# Editing a minibinder against prefoldin subunit beta

The starting design was a minibinder of 71 residues with three strands and three helices. It had no reliably predicted position on its target, an archaeal prefoldin subunit beta.

Target sequence: MEMDKETQMEIGKLQMIEQKLQSVIMQKQNFQSNMLEVENAIIELKNAETAYKIVGNIMISSTKDDLNAELKEKKELFEEKIKTLEKQENKLKEDSKVIREKLEKLSPKNE

Starting binder sequence: GPPPVGTLVYLDDDTAIGIQKRAPRSPEDALRMLAEIFRRQPARTPARRSIYARAVRDRPEVVAEELRRAQ

Predicted structure:
């Protein structure tokens, strides 16, 4: 059965939304992984004897207080990015749902 | 393998924080501890971790001195 233009357009929109949704989910998972590493580092730093900062291939002396502040700032940044991506994910899921419902009504059911 | 003596955490592609659970006993021990931490923490950015590994291998005296000063 040949698809009409409206059905073909809606399928194209759905494909684009699903590709973007996968990208958003992957980005969110990357930031979640980064945040877990930062959280573990904050815990480890409390009990550390020594700590240092590495920039490029250079090791730089730094205090535990300064490093703890940098870790907490990075944790907050990752939390903000995750929240933004969750909002994008939820909107894309809702947009996908609307298109899927429209396609169901356009489908020759049964025909 | 032996228990870990510390950890690395990456803040971004160019910056990391190293955390050691005990003080090194000598400059040679400091290098061993850093090498152990680096080997146990594979890079998510291999090029940057590889550059750091070369710095430790090629300039160990600089790395050891910085570790001593960080104490």
């Amino acid at each position: 059965m040949e698809m009409d233009k409206e059905t073909q357009m809606e399928i194209g929109k759905l494909q684009m939304i699903e590709q973007k949704l996968q990208s958003v989910i992957m980005q969110k998972q990357n930031f979640q992984s980064n945040m877990l590493e930062v959280e573990n580092a904050i815990i480890e730093l409390k009990n550390a004897e020594t700590a240092y900062k590495i920039v490029g291939n250079i090791m730089i002396s730094s205090t535990k207080d300064d490093l703890n502040a940098e870790l907490k700032e990075k944790k907050e940044l990752f939390e903000e990015k995750i929240k933004t991506l969750e909002k994008q994910e939820n909107k894309l899921k809702e947009d996908s749902k609307v298109i899927r419902e429209k396609l169901e009504k356009l489908s020759p059911k049964n025909e | 393998g032996p228990p870990p003596v510390g950890t690395l955490v990456y803040l971004d592609d160019d910056t990391a924080i190293g955390i050691q659970k005990r003080a090194p006993r000598s400059p040679e021990d400091a290098l061993r501890m850093l090498a152990e931490i680096f080997r146990r923490q594979p890079a998510r950015t291999p090029a940057r971790r590889s550059i750091y590994a070369r710095a430790v291998r090629d300039r160990p005296e600089v790395v050891a001195e910085e570790l001593r000063r960080a104490q």

Nothing here was measured: the structures were computed, and every binding outcome was inferred from them. Each variant was compared with its parent, the best design up to that point.

## L67K

L67K was predicted to be neutral. It put a charged side chain in the binder's third helix, where it found no lasting contact with the target. The starting design remained the parent.

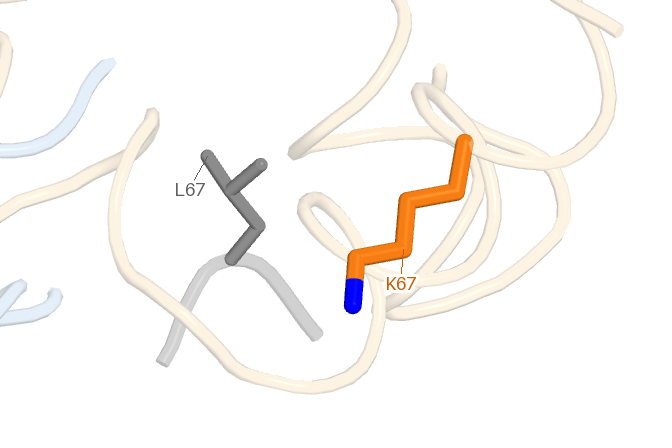
L67K, with the old binder overlaid on the new pose and no target residue near enough to draw; close-ups show old side chains gray, new ones orange and target residues blue. Throughout, dashed lines are the polar contacts of just the one model drawn; the text counts only contacts that most of the models share.

## V63Y

V63Y left computed binding about level. A large aromatic ring on the binder's third strand did not settle its placement, and the edit was dropped.

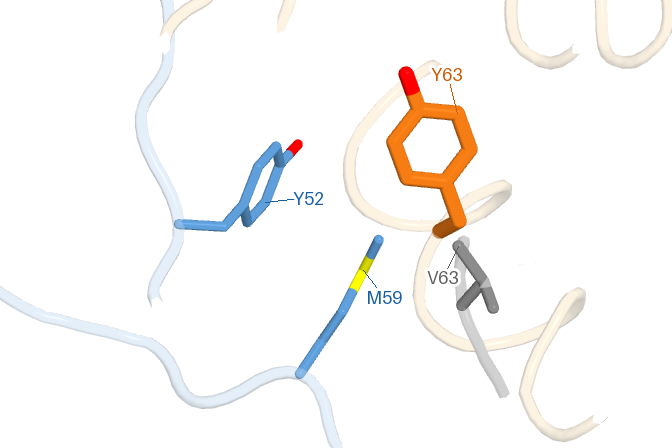
V63Y, with target Tyr52 and Met59.

## T7V, I19W, I51L and L67M

Together these edits were predicted to be deleterious. They placed hydrophobic side chains in the binder's first two strands and last two helices, but with neither design reliably docked, contacts could not explain the decline.

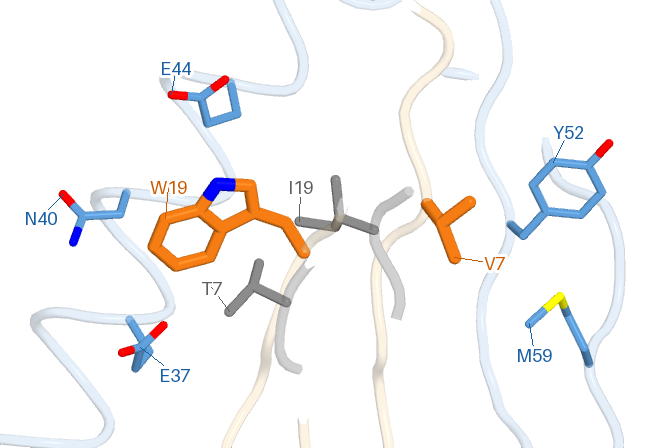
I19W and T7V, with the old binder overlaid on the new pose, and target Glu37, Asn40, Glu44, Tyr52 and Met59.

## K21E and R69H

Computed binding went down with K21E and R69H. The pair reversed a charge in a binder loop and largely removed another in the third helix. Placement stayed uncertain, so the cause did too.

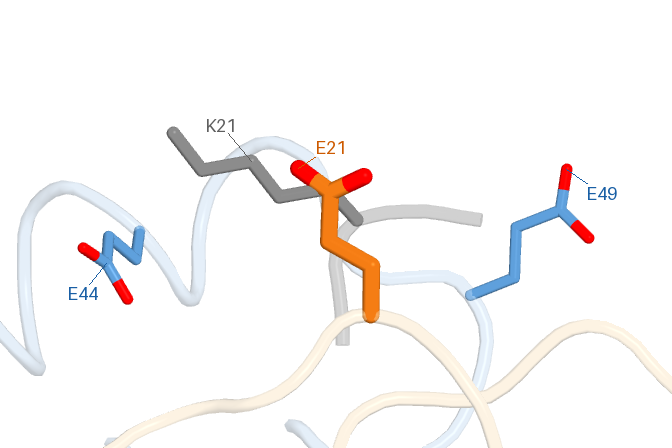
K21E, with target Glu44 and Glu49.

## Y52L and L67R

This pair was predicted to be neutral. The binder's second helix lost an aromatic ring and its third gained a positive charge, without a dependable pose emerging.

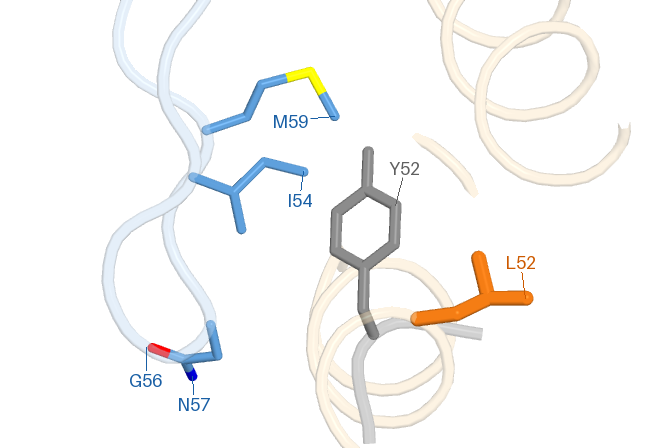
Y52L, with target Ile54, Gly56, Asn57 and Met59.

## E66N

E66N made little difference to computed binding. Replacing an acid with a shorter amide in the binder's third helix left the docking unresolved.

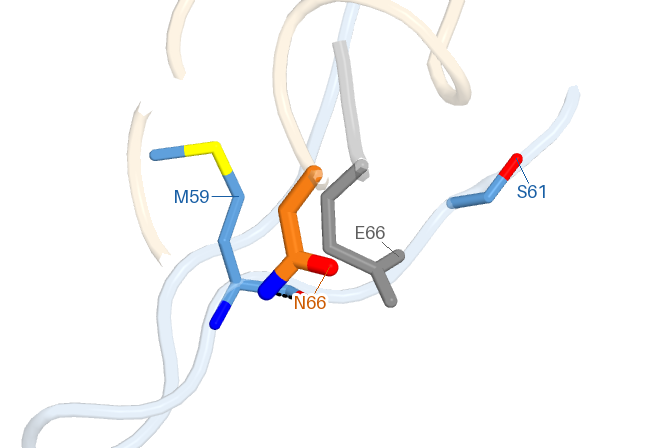
E66N, with target Met59 and Ser61.

## A16M and Q20W

The predicted effect of A16M and Q20W was neutral. Both enlarged side chains on the binder's second strand, but the added bulk did not anchor it. The starting design was still the parent.

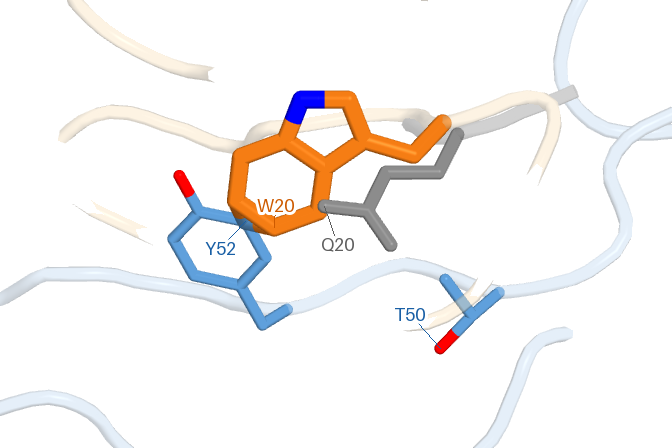
Q20W, with target Thr50 and Tyr52.

## G18A and Q20F

G18A with Q20F was predicted to be beneficial, and a defined pose appeared. The binder's second strand paired with a target strand: binder Ala18 formed backbone hydrogen bonds with target Tyr52, and binder Phe20 did so with target Glu49 and Thr50. The new ring also rested against target Tyr52.

Alanine is less flexible than glycine and may have steadied the strand, while phenylalanine offered a nonpolar face to the tyrosine. Neither edit was tested alone. This variant became the parent.

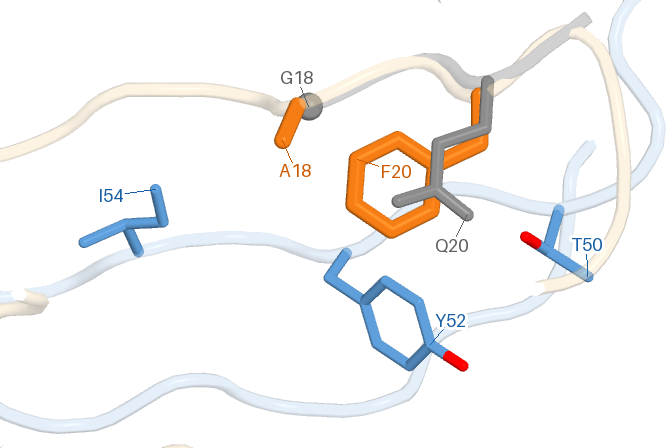
Q20F and G18A, with target Thr50, Tyr52 and Ile54.

## I19L and V62M

Computed binding held roughly steady with I19L and V62M. Binder Ile19 had lain against target Ala41, Glu44, Leu45 and Ala48, and leucine kept all but Ala48. Binder Met62, like the valine before it, only grazed target Asn57. Similar chemistry apparently did a similar job, and the parent was retained.

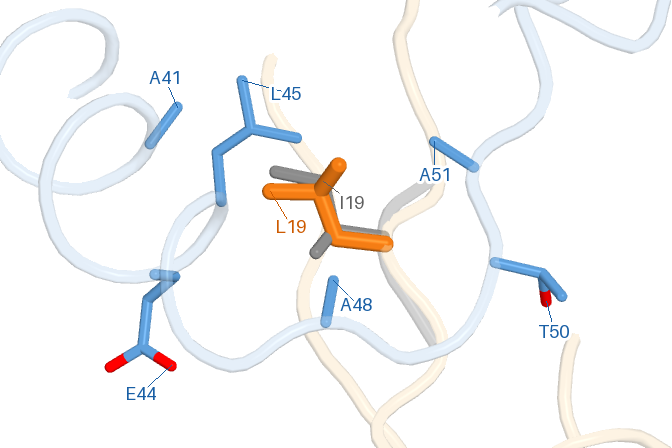
I19L, with target Ala41, Glu44, Leu45, Ala48, Thr50 and Ala51.

## L11E, D14F, I19S and E66D

Computed binding went down sharply with these edits, and the defined pose was lost. All fell at the interface. Binder Leu11 had leaned on target Glu70 and Lys74, Asp14 had a backbone bond to target Gly56, Ile19 had covered the patch around target Leu45, and Glu66 had touched target Met59. Making Leu11 and Ile19 polar plausibly removed useful nonpolar burial, though no edit was isolated.

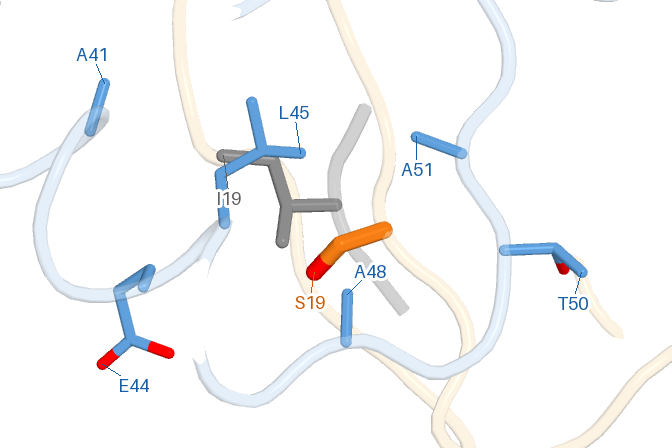
I19S, with target Ala41, Glu44, Leu45, Ala48, Thr50 and Ala51.

## A55G

A55G was predicted to be neutral. Ala55, in the binder's second helix, had only brushed target Ile54 and Gly56, and glycine was similarly peripheral, also skimming Asn57. The methyl group evidently contributed little, and despite some reshuffled contacts elsewhere, the parent stayed.

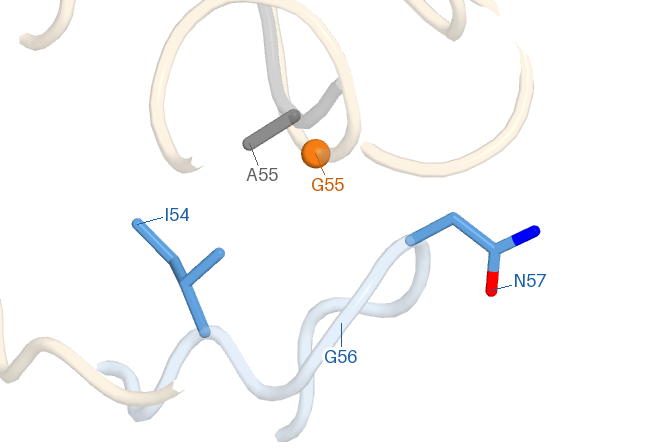
A55G, with target Ile54, Gly56 and Asn57.

## D14E, A16V, A18N and R54Y

This combination was predicted to be deleterious and left the docking uncertain. Binder Asp14, Ala16 and Ala18 had made backbone bonds to target Gly56, Ile54 and Tyr52, respectively, while binder Arg54 had lain against target Gly56 and Asn57. Larger side chains along the paired strand may have crowded it, but the edits could not be separated.

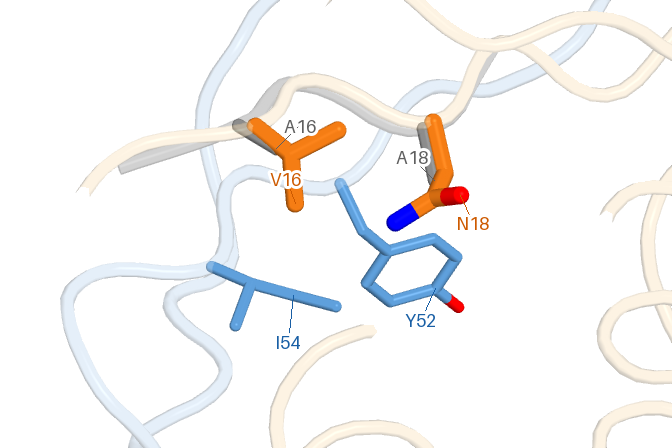
A18N and A16V, with target Tyr52 and Ile54.

## E61L

E61L was predicted to be strongly beneficial. Glu61, on the binder's third strand, had made no persistent contact, whereas leucine settled against target Met59. Binder Phe20 also reached Met59, Ala18 met target Ile54, and Pro24 met target Tyr52, although some contacts, including binder Asp14's bond to target Gly56, were lost.

A charged carboxylate is costly to bury beside methionine, so leucine probably let this nonpolar region close up. The edit was carried forward in the new parent.

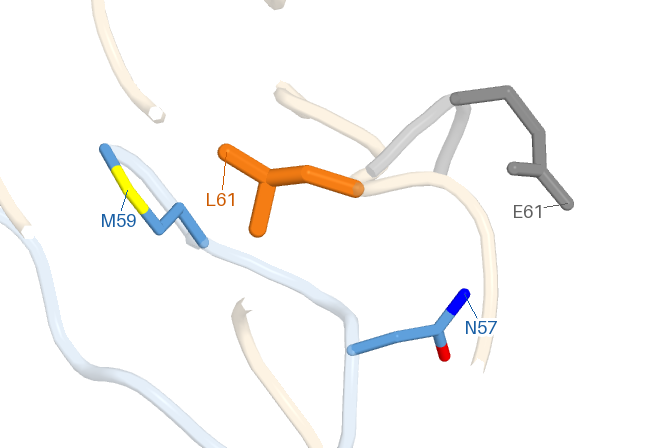
E61L, with target Asn57 and Met59.

## A18N, F20L, L61F and A64G

These edits drove computed binding far down. Binder Asn18 and Leu20 kept their backbone bonds but lost contact with target Ile54 and Met59, respectively. Binder Phe61 merely skirted Met59, and Gly64 lacked alanine's backbone bonds to target Met59 and Ser61. Binder Val62 lost its strand pairing too. Whichever edits were responsible, pairing through the second strand did not seem to be enough.

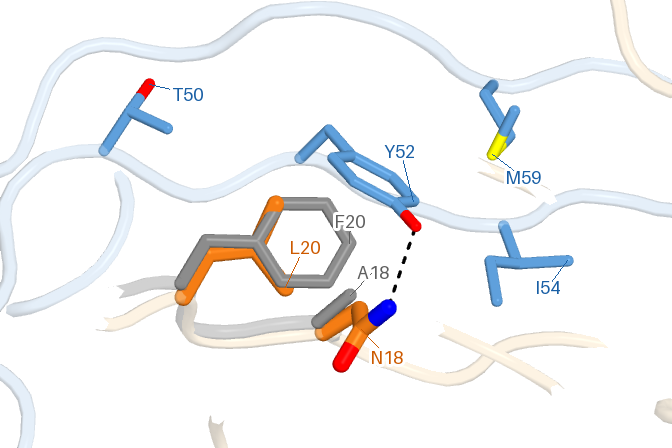
F20L and A18N, with target Thr50, Tyr52, Ile54 and Met59.

## T7V, V9A, Y10A and Y52E

Computed binding went up with this set. On the binder's first strand, Val7 kept threonine's contact with target Glu44. Binder Val9 had touched target Val38, Ala41 and Leu71, whereas Ala9 sat against Glu37 and Val38. Binder Ala10 gained a backbone hydrogen bond to target Glu37, where tyrosine had made no steady contact. Binder position 52 stayed uninvolved, and binder Asp14 regained its bond to target Gly56.

Smaller side chains may have let the strand nestle against the target helix, though the credit belongs to the group. This variant became the parent. Its third strand had also shifted register, with binder Leu61 now making backbone bonds to target Asn57 and Met59.

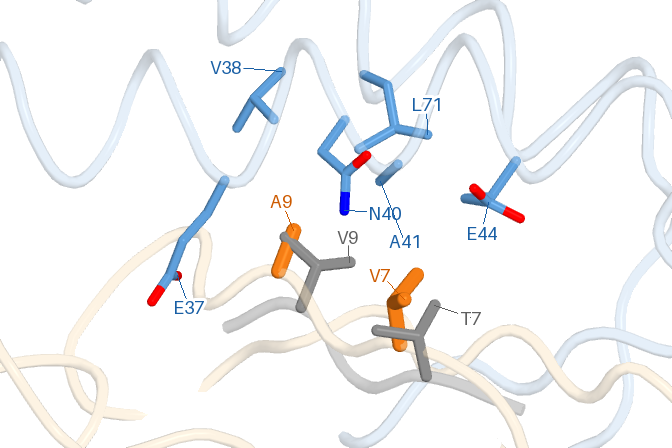
V9A and T7V, with target Glu37, Val38, Asn40, Ala41, Glu44 and Leu71.

## A10Y, F20L, R59L and L61A

The predicted effect here was deleterious. Binder Tyr10 lost the hydrogen bond to target Glu37, Leu20 no longer reached target Met59, and Ala61 lacked leucine's strand pairing. Binder Leu59 gained contact with target Tyr52 and Met59, where arginine had only brushed Asn57, but this apparently could not offset the losses.

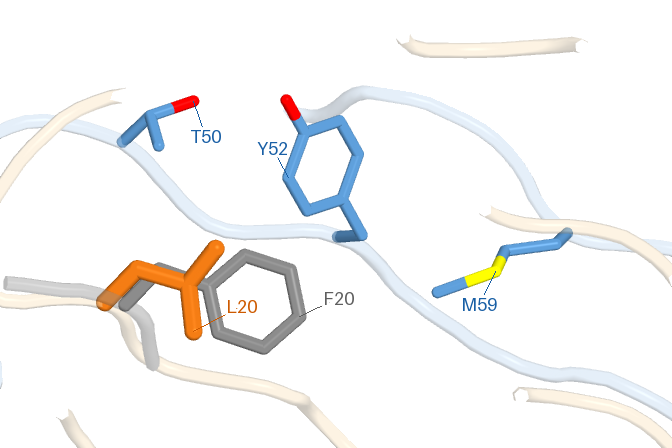
F20L, with target Thr50, Tyr52 and Met59.

## A9Q and D12Y

A9Q with D12Y was predicted to be strongly deleterious. Binder Gln9 lay against target Asn40 and Ala41 instead of Glu37 and Val38. Binder Asp12 had scarcely reached target Lys74, while tyrosine contacted Lys74 and Phe78 and hydrogen-bonded to Glu70. Meanwhile binder Leu11 lost its packing against target Lys74, and binder Asp14 its bond to target Gly56. One or both larger residues may have displaced the first strand.

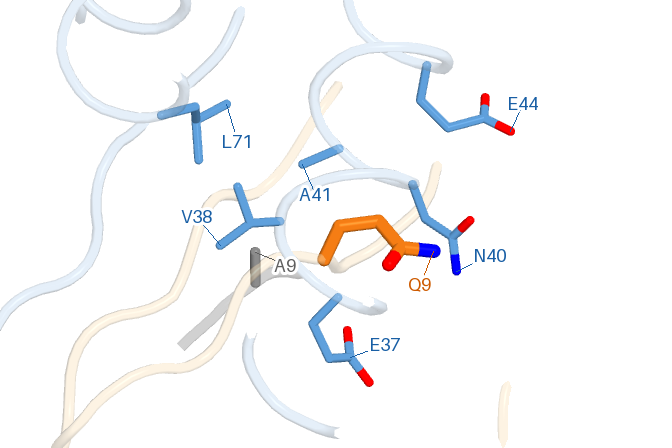
A9Q, with target Glu37, Val38, Asn40, Ala41, Glu44 and Leu71.

## A30F

Computed binding went down steeply with A30F alone. Ala30, in the binder's first helix, had just grazed target Met59, and phenylalanine pressed against it. However, binder Phe20 lost Met59, Pro24 lost target Thr50, and Leu61 lost its backbone bond to target Asn57. The ring probably intruded on a well-filled space, showing how a new hydrophobic contact can cost more than it adds.

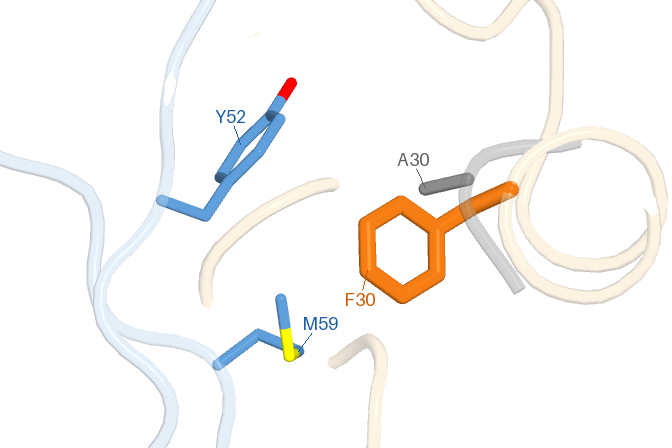
A30F, with target Tyr52 and Met59.

## I19V and Q41K

I19V with Q41K was predicted to be neutral. Binder Val19 kept target Glu44 and Leu45 but gave up Ala41 and Ala48, and binder Val7 picked up Ala41, perhaps compensating. In a binder loop, Gln41 had lightly touched target Glu37, and lysine found no steady partner. The parent was kept.

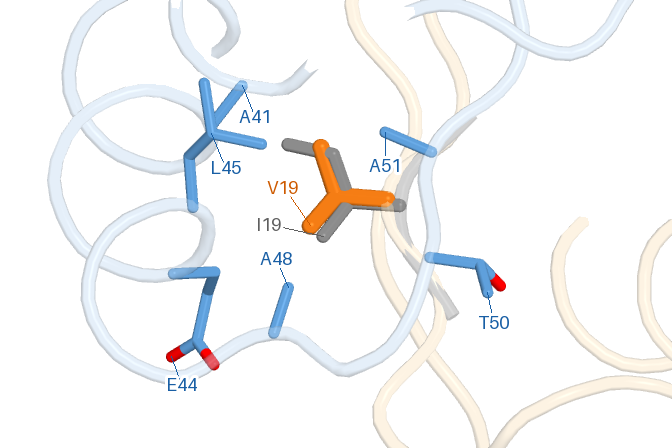
I19V, with target Ala41, Glu44, Leu45, Ala48, Thr50 and Ala51.

## The final design

The best design carried T7V, V9A, Y10A, G18A, Q20F, Y52E and E61L. Its predicted binding was far better than the starting design's, and its interface was modelled with confidence.

Final binder sequence: GPPPVGVLAALDDDTAIAIFKRAPRSPEDALRMLAEIFRRQPARTPARRSIEARAVRDRPLVVAEELRRAQ

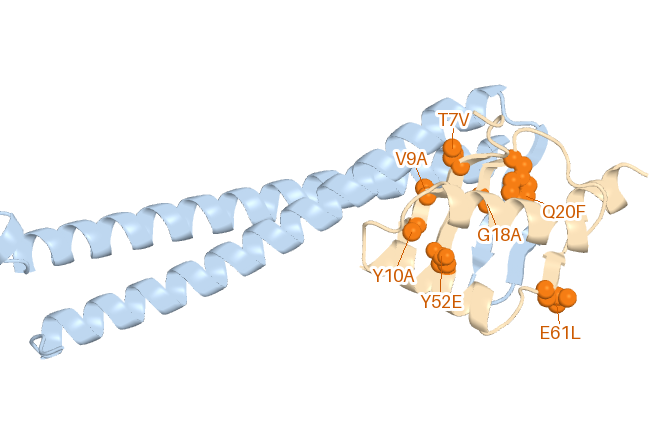
The whole final complex, with the target pale blue, the binder pale orange and side chains that differ from the start as orange spheres.

## What this target wants

The predictions favor a binder that pairs with the target's strands on both sides. Binder Asp14, Ala16, Ala18 and Phe20 made backbone bonds along target Glu49 to Gly56, while binder Leu61 and Val63 paired along target Asn57 to Ser61.

Around target Tyr52, Ile54 and Met59, they favor nonpolar side chains of fitting size: alanine at binder positions 16 and 18, phenylalanine at 20 and leucine at 61. Leucine in place of glutamate at 61 was the clearest single gain.

Against the target helices, they favor alanine at binder positions 9 and 10, leucine at 11 beside target Lys74, and an aliphatic residue at 19 beside target Leu45, where isoleucine, leucine and valine all served. Binder Lys21 added a salt bridge to target Glu44.

The predictions argue most directly against a bulky ring at binder position 30. With less certainty, because those edits came in groups, they also disfavor polar replacements at 9, 11, 18 and 19, tyrosine at 10 or 12, and giving up Phe20 or Leu61.